Questions at the Surface of a Glutaredoxin-Like Domain

The surface in question is a patch where loops meet helices. A loop tryptophan is touched by both chains of the binder, and around it lie several acidic side chains, a histidine and a few arginines. It belongs to a glutaredoxin-like domain (DUF836) from the pseudomallei group; glutaredoxins are small proteins known for thiol-disulfide chemistry. The binder is an antibody Fv, with its heavy chain called HC and its light chain LC. Every structure and every verdict on binding here is computed, and none has been measured.

Target: MSSAARFTLYGRGWCHLCDDMRDALAPVAAEFSAGVDYVDIDADPALVARYDEDVPVLLLDGIEVCRHRFDDARVREALARRAP
Starting binder: VH: EVQLVESGPALVKPTQTLTLTCSFSGFSLDDSRIGLSWIRQPPGKALEWLALIKVRSSSDYITYSSSLKTRLTISKDTSKSQVVLTMTNMDPVDTATYYCARGTEISPRSGVAFDLWGRGTLVTVSS VL: QPVLTQPPSASGTPGQRVTISCSGSSSNIGVYRVSWYQQVPGTAPKLLIYGNSNRPSGVPDRFSGSKSATSASLAISGLQSEDEADYYCAAQDLSNPYALVFGGGTKLTVL

A model of the two together, with the target as the first chain:
Amino acid sequence: MSSAARFTLYGRGWCHLCDDMRDALAPVAAEFSAGVDYVDIDADPALVARYDEDVPVLLLDGIEVCRHRFDDARVREALARRAP
Amino acid sequence: EVQLVESGPALVKPTQTLTLTCSFSGFSLDDSRIGLSWIRQPPGKALEWLALIKVRSSSDYITYSSSLKTRLTISKDTSKSQVVLTMTNMDPVDTATYYCARGTEISPRSGVAFDLWGRGTLVTVSS
Amino acid sequence: QPVLTQPPSASGTPGQRVTISCSGSSSNIGVYRVSWYQQVPGTAPKLLIYGNSNRPSGVPDRFSGSKSATSASLAISGLQSEDEADYYCAAQDLSNPYALVFGGGTKLTVL
């Protein structure tokens, strides 16, 4: 039995692409009972150094799935690879 | 034409509730890059940000100045292209010019700035 | 007390270059980009500089902005009498990234 899927979404406070990805991810994450951790990179200088202008960046279980815009097909494919 | 116009009472008595309306035209709040803020300026003093409303796909995002949040409510009326600010329990120290301003992500590297301001409306709080 | 610190006043004569400073912290200017606003007496503020150093359309190139570490600077070259105004810096702050914190303003007098 695998653990529940967990997304990490790196974003910023006022970032329309980050807001769009968060909103698009929510129903898909709910459908698969996946957790979502939203991380504001501006609170951590190491994350700013790493991601800065690249946000939003979406990871599933630590592996990047997409960035900048939500990719429904890639997200669903990544979730399907986790299924039993 | 793109503009913001503030309206509301010029005079309010202490303890009363202030209601201000920002009528906007020439753009849509459905643009996720845009938010509408209220900013005030007491006579001879600095600008003070009060509140923001911006549209999101699921629901509006709203936030307030931490020092004033218990007294402020911001909402929109999409049928009238208006944003409304309510501020309770007015006091003479709240005498100020109240501005409506549009905040926007101007480019991916520019951050956020207020690129459009209304002319402001002076509200005097006096007995 | 404004979060960002500006000198309360500045002055210059026509043709001179004047610099207005804006001092912040690692929670605002150290992380976020700076904007500047010009407010001519009796009028609403107007966006003068965004993204640290960019000018919106209609702003003369004699206005320039810069940022270093936790401080920002507005420079006005070729000073003109119509530049007499209040100048405000602003930036987001980690305490509420959806809001801008303003400087206390600098009253520029053209002598």
């Amino acid at each position: 039995m695998s653990s529940a899927a967990r997304f990490t979404l790196y974003g910023r406070g006022w970032c329309h692409l980050c807001d769009d990805m968060r909103d698009a991810l929510a129903p898909v994450a709910a459908e698969f009972s996946a957790g979502v951790d939203y991380v504001d990179i501006d609170a951590d200088p190491a994350l700013v150094a790493r991601y800065d202008e690249d946000v939003p960046v979406l990871l599933l279980d630590g592996i990047e799935v997409c960035r900048h815009r939500f990719d429904d097909a890639r997200v669903r494919e990544a979730l399907a690879r986790r299924a039993p | 034409e793109v503009q913001l116009v503030e309206s509301g009472p010029a005079l309010v008595k202490p303890t009363q509730t202030l209601t201000l309306t920002c009528s906007f035209s020439g753009f849509s709040l459905d643009d996720s890059r845009i938010g509408l803020s209220w900013i005030r300026q007491p006579p001879g003093k600095a600008l003070e940000w009060l509140a923001l409303i911006k549209v999101r796909s699921s629901s509006d995002y709203i936030t307030y100045s931490s020092s004033l949040k218990t007294r402020l409510t911001i909402s929109k009326d999409t049928s009238k292209s208006q944003v409304v600010l309510t501020m309770t329990n007015m006091d003479p120290v709240d005498t100020a010019t109240y501005y409506c301003a549009r905040g926007t992500e101007i480019s991916p590297r520019s951050g956020v700035a207020f690129d459009l301001w209304g002319r402001g409306t002076l509200v005097t709080v006096s007995s | 007390q404004p979060v960002l610190t500006q000198p309360p006043s500045a002055s210059g004569t026509p043709g001179q270059r004047v610099t207005i400073s804006c001092s912040g912290s690692s929670s605002n200017i150290g992380v976020y980009r700076v904007s500047w606003y010009q407010q001519v007496p009796g009028t609403a503020p107007k966006l003068l500089i965004y993204g640290n150093s960019n000018r919106p359309s209609g702003v003369p190139d004699r206005f320039s902005g810069s940022k270093s570490a936790t401080s920002a600077s507005l420079a006005i070259s070729g000073l003109q009498s119509e530049d007499e105004a209040d100048y405000y810096c602003a930036a987001q702050d980690l305490s509420n990234p959806y809001a801008l914190v303003f400087g206390g303003g600098t009253k520029l007098t053209v002598l």

Residues are numbered sequentially along each chain. In the starting model, HC Leu52, HC Lys54, HC Val112 and LC Tyr98 pack against the target's Trp14. HC Glu105 hydrogen-bonds to the target's His16. HC Lys54 and HC Arg56 pair with acids: both reach Asp19, and Arg56 also reaches Asp23. LC Val31, LC Tyr32 and LC Leu94 lie against Asp42. The template is always the best design so far, and each candidate is judged against it.

1. Q: HC Val112, in the third heavy-chain loop, packs on the target's Trp14. How does tryptophan in place of Val112 alter the way the binder recognises the target?
A: Recognition is predicted to worsen, so the template keeps Val112. The modelled tryptophan has no reliable placement, so its contacts cannot be read. A likely reason is size: the much larger side chain may not fit where valine did.

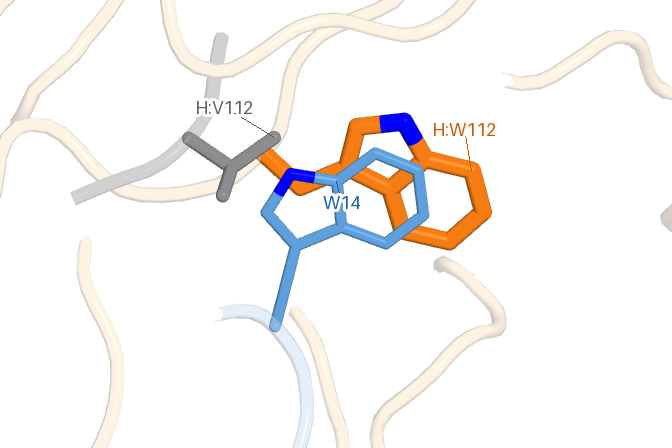
HC Val112 (gray) and the tryptophan replacing it (orange), with the target's Trp14 (blue). Dashes in these pictures mark polar contacts in a single prediction; some don't hold up in repeat predictions, and the text doesn't count them.

2. Q: This candidate carries four mutations: serine in place of HC Gly35, lysine in place of HC Arg56, tyrosine in place of LC Leu94 and phenylalanine in place of LC Tyr98. Gly35 only grazes the target's Trp14, while Arg56 forms salt bridges with Asp19 and Asp23. Leu94 packs on Asp42 and Ala43; Tyr98 packs on Gly13 and Trp14 and hydrogen-bonds to Asp19. How would you describe their joint impact on binding?
A: Strongly negative, most likely, and the template is unchanged. None of the four new residues is placed with confidence. Lysine keeps the positive charge and phenylalanine loses a hydroxyl, but the mutations came together, so the blame cannot be assigned.

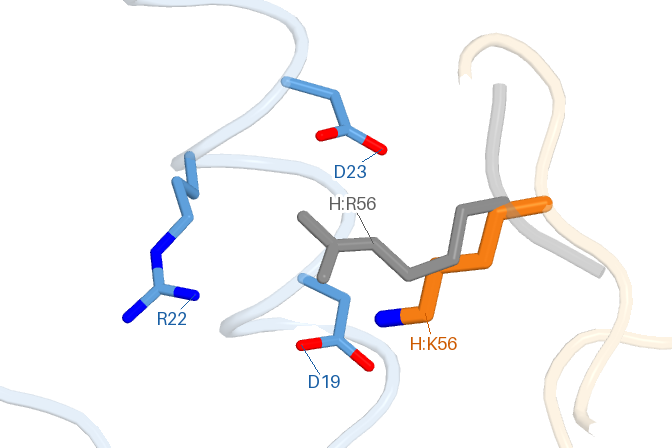
HC Arg56 and the lysine replacing it, laid onto the earlier design's pose, near the target's Asp19, Arg22 and Asp23.

3. Q: Back to HC Val112 and its packing on the target's Trp14. I would appreciate your view: does proline in place of Val112 make the binder stick better to the target?
A: Yes, it is predicted to improve binding, and proline joins the template. Pro112 still packs on Trp14, and HC Ser58 gains a hydrogen bond to Asp23. Proline is compact and rigid, which may help hold the loop against the tryptophan.

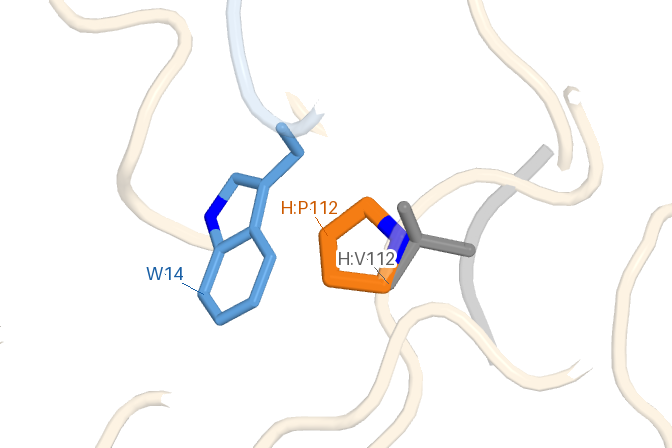
HC Val112 and the proline replacing it, beside the target's Trp14.

4. Q: LC Tyr98, in the third light-chain loop, now packs on the target's Gly13 and Trp14, and its backbone hydrogen-bonds to Trp14. After methionine replaces Tyr98, does the binder bind the target more or less avidly?
A: More avidly, the prediction suggests, and methionine is carried forward. It keeps all those contacts, though the whole pose shifts. LC Tyr32 gains a hydrogen bond to Asp42, while HC Arg56 loses its salt bridge with Asp23. Methionine's flexible, nonpolar side chain may suit the face of a tryptophan, but the shift makes any single cause uncertain.

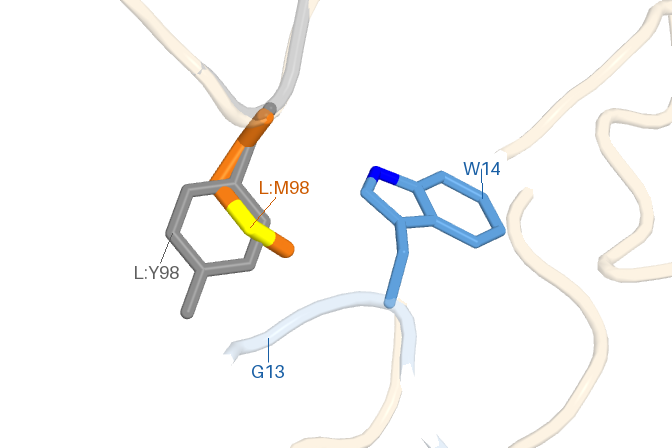
LC Tyr98 and the methionine replacing it, with the old binder laid onto the new pose, near the target's Gly13 and Trp14.

5. Q: The same position again: LC Met98 packs on the target's Gly13 and Trp14, with a backbone hydrogen bond to Trp14. How does the variant with glutamine in place of Met98 compare with the template in its affinity for the target?
A: It is predicted to fall far short, and Met98 stays. Glutamine keeps the backbone hydrogen bond and adds another to Trp14, but the packing on Gly13 and Trp14 is gone. LC Arg33 also loses a salt bridge with Asp52. Glutamine is close to methionine in length but polar, so the likely loss is nonpolar contact that a hydrogen bond does not repay.

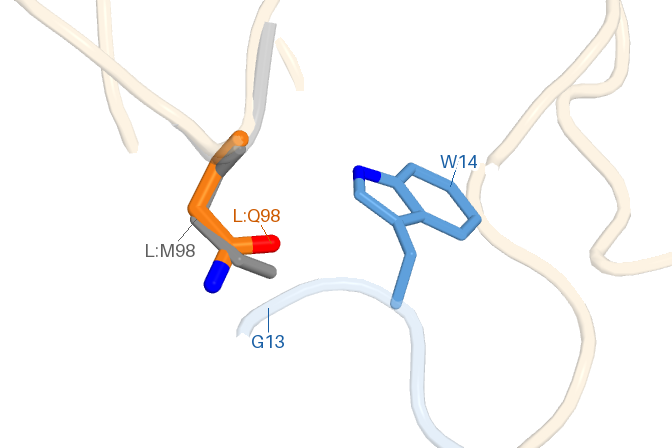
LC Met98 and the glutamine replacing it, with the old binder laid onto the new pose, near the target's Gly13 and Trp14.

6. Q: HC Arg109, in the third heavy-chain loop, hydrogen-bonds to the backbone of the target's Glu53 and packs on His68. Is binding to the target preserved with glycine in place of Arg109?
A: Preserved and improved, according to the prediction, and glycine enters the template. Yet Gly109 makes no lasting contact with the target, so the contacts do not explain the gain. Perhaps the long, charged arginine cost more than its contacts returned.

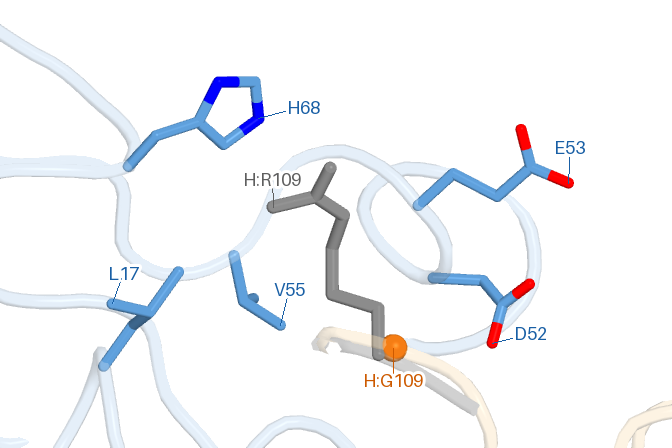
HC Arg109 and the glycine replacing it, with the target's Leu17, Asp52, Glu53, Val55 and His68.

7. Q: Four mutations arrive together: valine in place of HC Thr104, alanine in place of HC Ile106, histidine in place of HC Pro108 and phenylalanine in place of LC Tyr32. Thr104 only brushes the target's Trp14, Ile106 has no steady contact, and Pro108 lies at the edge of His16 and Leu17. Tyr32 packs on Asp42 and hydrogen-bonds to it. How do they alter the way the binder recognises the target?
A: Recognition is predicted to improve, and all four are carried forward. His108 now packs on Glu53. Phe32 still packs on Asp42 but, lacking the hydroxyl, gives up the hydrogen bond. HC Glu105 gains packing on Trp14 and His16. Which mutation matters most cannot be told from this candidate.

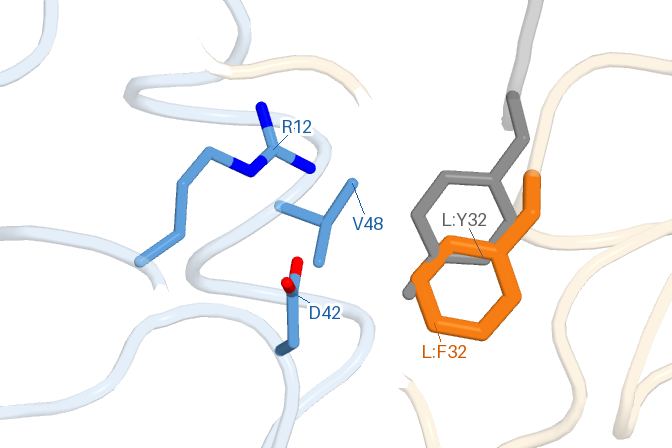
LC Tyr32 and the phenylalanine replacing it, with the target's Arg12, Asp42 and Val48.

8. Q: HC Pro112 packs on the target's Trp14. How would you describe the impact on binding of leucine in place of Pro112?
A: Strongly negative, most likely, so proline stays. Leu112 still packs on Trp14, but LC Val31 loses its packing on Pro45. Touching the tryptophan is evidently not enough in the model; leucine is bulkier and more flexible than proline, and may disturb the fit around it.

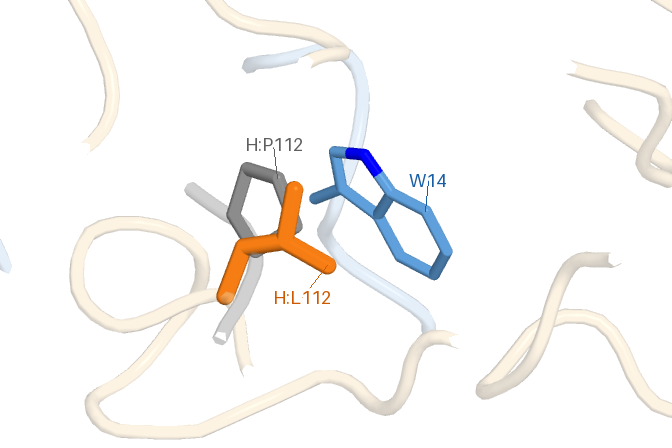
HC Pro112 and the leucine replacing it, beside the target's Trp14.

9. Q: Four heavy-chain mutations come next: histidine in place of HC Ser32, phenylalanine in place of HC Leu52, alanine in place of HC Gly103 and asparagine in place of HC Gly109. Ser32 sits at the fringe of the target's His16 and Asp19, Leu52 packs on Trp14, and Gly103 just reaches Trp14. Gly109 hydrogen-bonds to Arg12 through its backbone. Does this set make the binder stick better to the target?
A: No, it is predicted to make binding worse, and the template is kept. Oddly, contacts are added: His32 packs on His16 and Asp19, Ala103 packs on Trp14, and Asn109 packs on Cys15 and hydrogen-bonds to the backbone of Val55. Phe52 still packs on Trp14. The contacts therefore do not explain the loss, and no one mutation can be singled out.

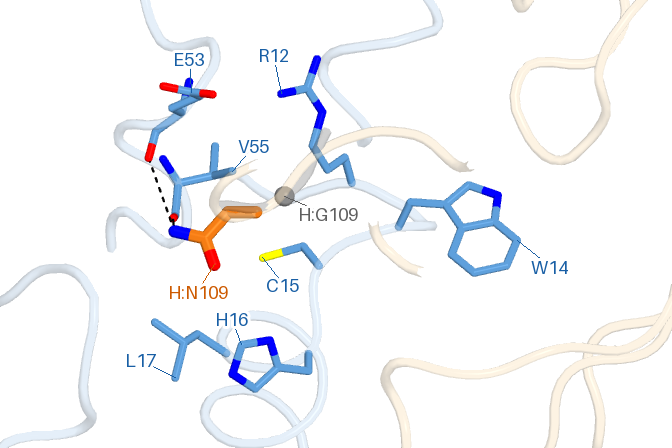
HC Gly109 and the asparagine replacing it, with the target's Arg12, Trp14, Cys15, His16, Leu17, Glu53 and Val55.

10. Q: LC Pro97, in the third light-chain loop, packs on the target's Asp42. After phenylalanine replaces Pro97, does the binder bind the target more or less avidly?
A: Far less avidly, it seems from the model, and Pro97 stays. Phe97 holds no steady contact with the target. Its neighbours suffer too: LC Val31 leaves Pro45 and Val48, and LC Met98 leaves Gly13. The large aromatic ring probably does not fit in proline's place.

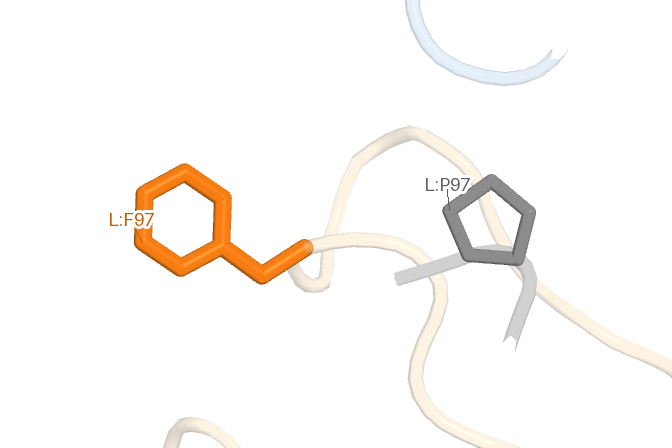
LC Pro97 and the phenylalanine replacing it, with the old binder laid onto the new pose and no target residue close enough to be drawn.

11. Q: HC Val104, early in the third heavy-chain loop, makes only marginal contact with the target's Trp14. How does the variant with tyrosine in place of Val104 compare with the template in its affinity for the target?
A: It is predicted to fall far short, and valine remains. Tyr104 touches Trp14 no more than valine did. Elsewhere, HC His108 moves off Glu53 towards Leu17 and the backbone of Val55, and HC Gly109 loses its backbone hydrogen bond to Arg12. Tyrosine's extra bulk may be disturbing the loop.

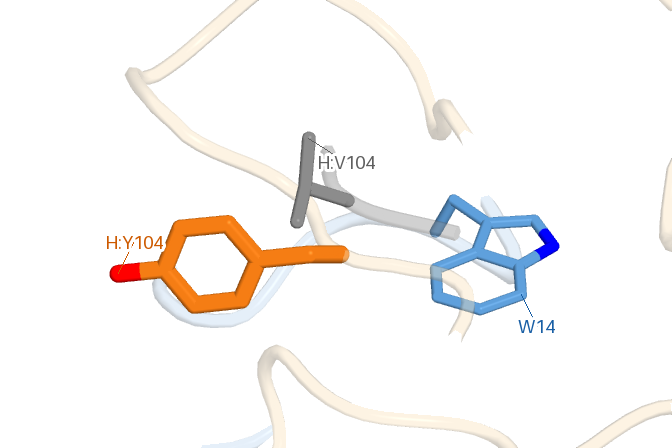
HC Val104 and the tyrosine replacing it, with the target's Trp14.

12. Q: HC Ile34, in the first heavy-chain loop, has only a light touch on the target's Trp14. Is binding to the target preserved with histidine in place of Ile34?
A: Yes, essentially preserved in the prediction; with no gain, the template keeps isoleucine. His34 touches Trp14 just as lightly, and HC Ser32 picks up a hydrogen bond to Asp19. A residue with so little contact probably has little to lose.

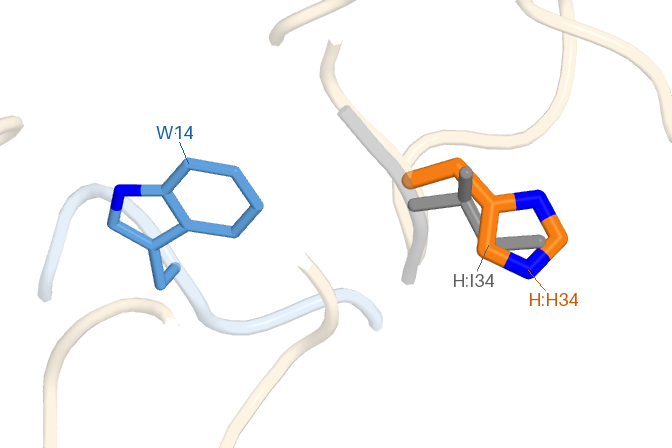
HC Ile34 and the histidine replacing it, with the target's Trp14.

13. Q: HC Arg33, also in the first heavy-chain loop, packs on the target's His16 and hydrogen-bonds to it. How does serine in place of Arg33 alter the way the binder recognises the target?
A: Recognition is predicted to be about unchanged, and Arg33 stays in the template. The much smaller serine still packs on His16 but drops the hydrogen bond. That bond probably adds little to the predicted binding.

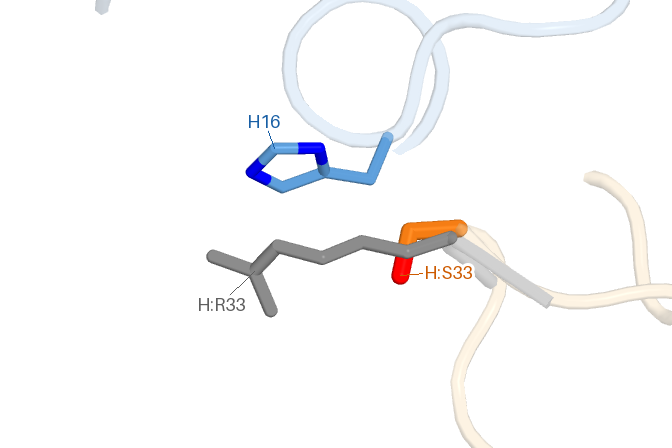
HC Arg33 and the serine replacing it, beside the target's His16.

14. Q: HC Ile34 returns, still just grazing the target's Trp14. How would you describe the impact on binding of phenylalanine in place of Ile34?
A: Negligible, most likely, and isoleucine is retained. Phe34 also just grazes Trp14. HC Arg33 loses its hydrogen bond to His16 and HC His108 its packing on Glu53, apparently at little cost. The position seems to tolerate an aromatic ring as well as a polar one.

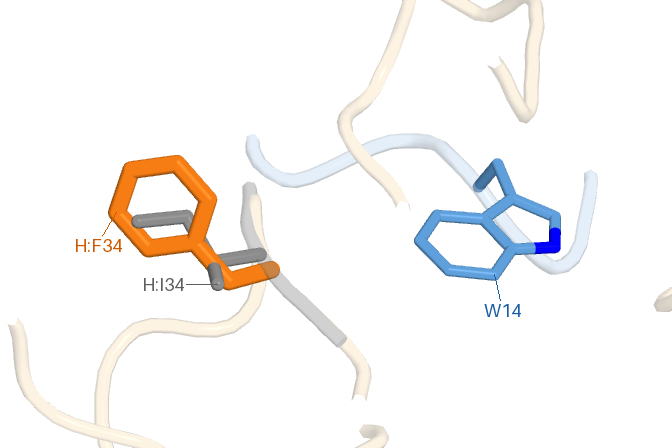
HC Ile34 and the phenylalanine replacing it, with the target's Trp14.

15. Q: HC His108, in the third heavy-chain loop, packs on the target's Glu53. Does arginine in place of His108 make the binder stick better to the target?
A: No, binding is predicted to stay roughly where it was, and the template keeps His108. Arg108 packs on Leu17 and His68 instead of Glu53. One set of contacts seems to stand in for the other.

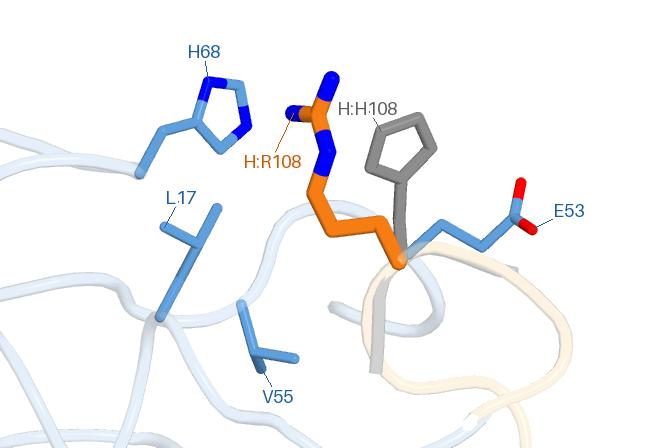
HC His108 and the arginine replacing it, with the target's Leu17, Glu53, Val55 and His68.

16. Q: This candidate combines isoleucine in place of HC Gly35, methionine in place of HC Leu52, isoleucine in place of HC Lys54 and asparagine in place of HC Arg56. Gly35 grazes the target's Trp14, and Leu52 and Lys54 pack on it, while Arg56 lies near Arg22, a like charge. After these mutations, does the binder bind the target more or less avidly?
A: Far less avidly, the prediction suggests, and the template stands. None of the new residues has a dependable position. Two positive charges vanish beside an acidic surface, which may contribute, but the four changes cannot be separated.

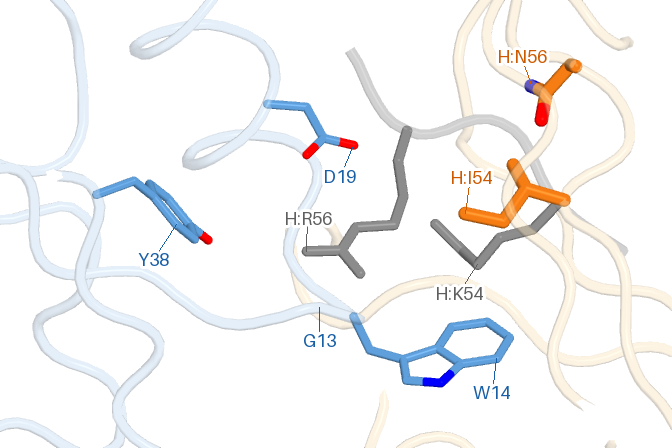
HC Lys54 and HC Arg56 with the isoleucine and asparagine replacing them, laid onto the earlier design's pose, near the target's Gly13, Trp14, Asp19 and Tyr38.

The best design overall is the template reached at candidate 7, and its predicted gain over the starting binder is large. It carries HC Val104, Ala106, His108, Gly109 and Pro112, with LC Phe32 and Met98.

Final binder: VH: EVQLVESGPALVKPTQTLTLTCSFSGFSLDDSRIGLSWIRQPPGKALEWLALIKVRSSSDYITYSSSLKTRLTISKDTSKSQVVLTMTNMDPVDTATYYCARGVEASHGSGPAFDLWGRGTLVTVSS VL: QPVLTQPPSASGTPGQRVTISCSGSSSNIGVFRVSWYQQVPGTAPKLLIYGNSNRPSGVPDRFSGSKSATSASLAISGLQSEDEADYYCAAQDLSNPMALVFGGGTKLTVL

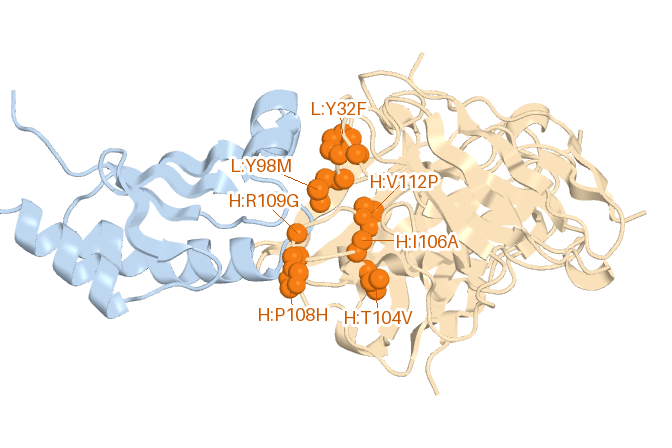
The whole final complex, with the target in pale blue, the binder in pale orange and the side chains that differ from the start as orange spheres.

What does this target want from a binder? Above all, the predictions favor a close, nonpolar fit around Trp14. At HC 112 they favor compact proline over valine, and they disfavor bulkier tryptophan and leucine. At LC 98 they favor methionine over tyrosine and count heavily against glutamine, so a polar side chain is best avoided there. LC 97 suits proline, not phenylalanine.

In the third heavy-chain loop, bulk is not rewarded. Glycine is favored over arginine at HC 109, and tyrosine is strongly disfavored at HC 104. HC 108 accepts histidine or arginine about equally. HC 33 and HC 34 are also forgiving, so they offer room to vary but little expected gain.

Some lessons stay tentative. Positive side chains at HC 54 and HC 56 make sense near Asp19 and Asp23, and both sets that altered HC 56 fared far worse, but other mutations came with them. The same caution covers HC 35 and HC 52, changed only within losing sets, and LC 32, where phenylalanine arrived within a winning one. HC Glu105, which holds His16 in the final model, was never varied; keeping it is sensible but untested.

Finally, more contacts did not always mean a better prediction: candidate 9 added several and still lost ground. The predictions favor compact residues that fit the tryptophan over larger ones that merely reach it.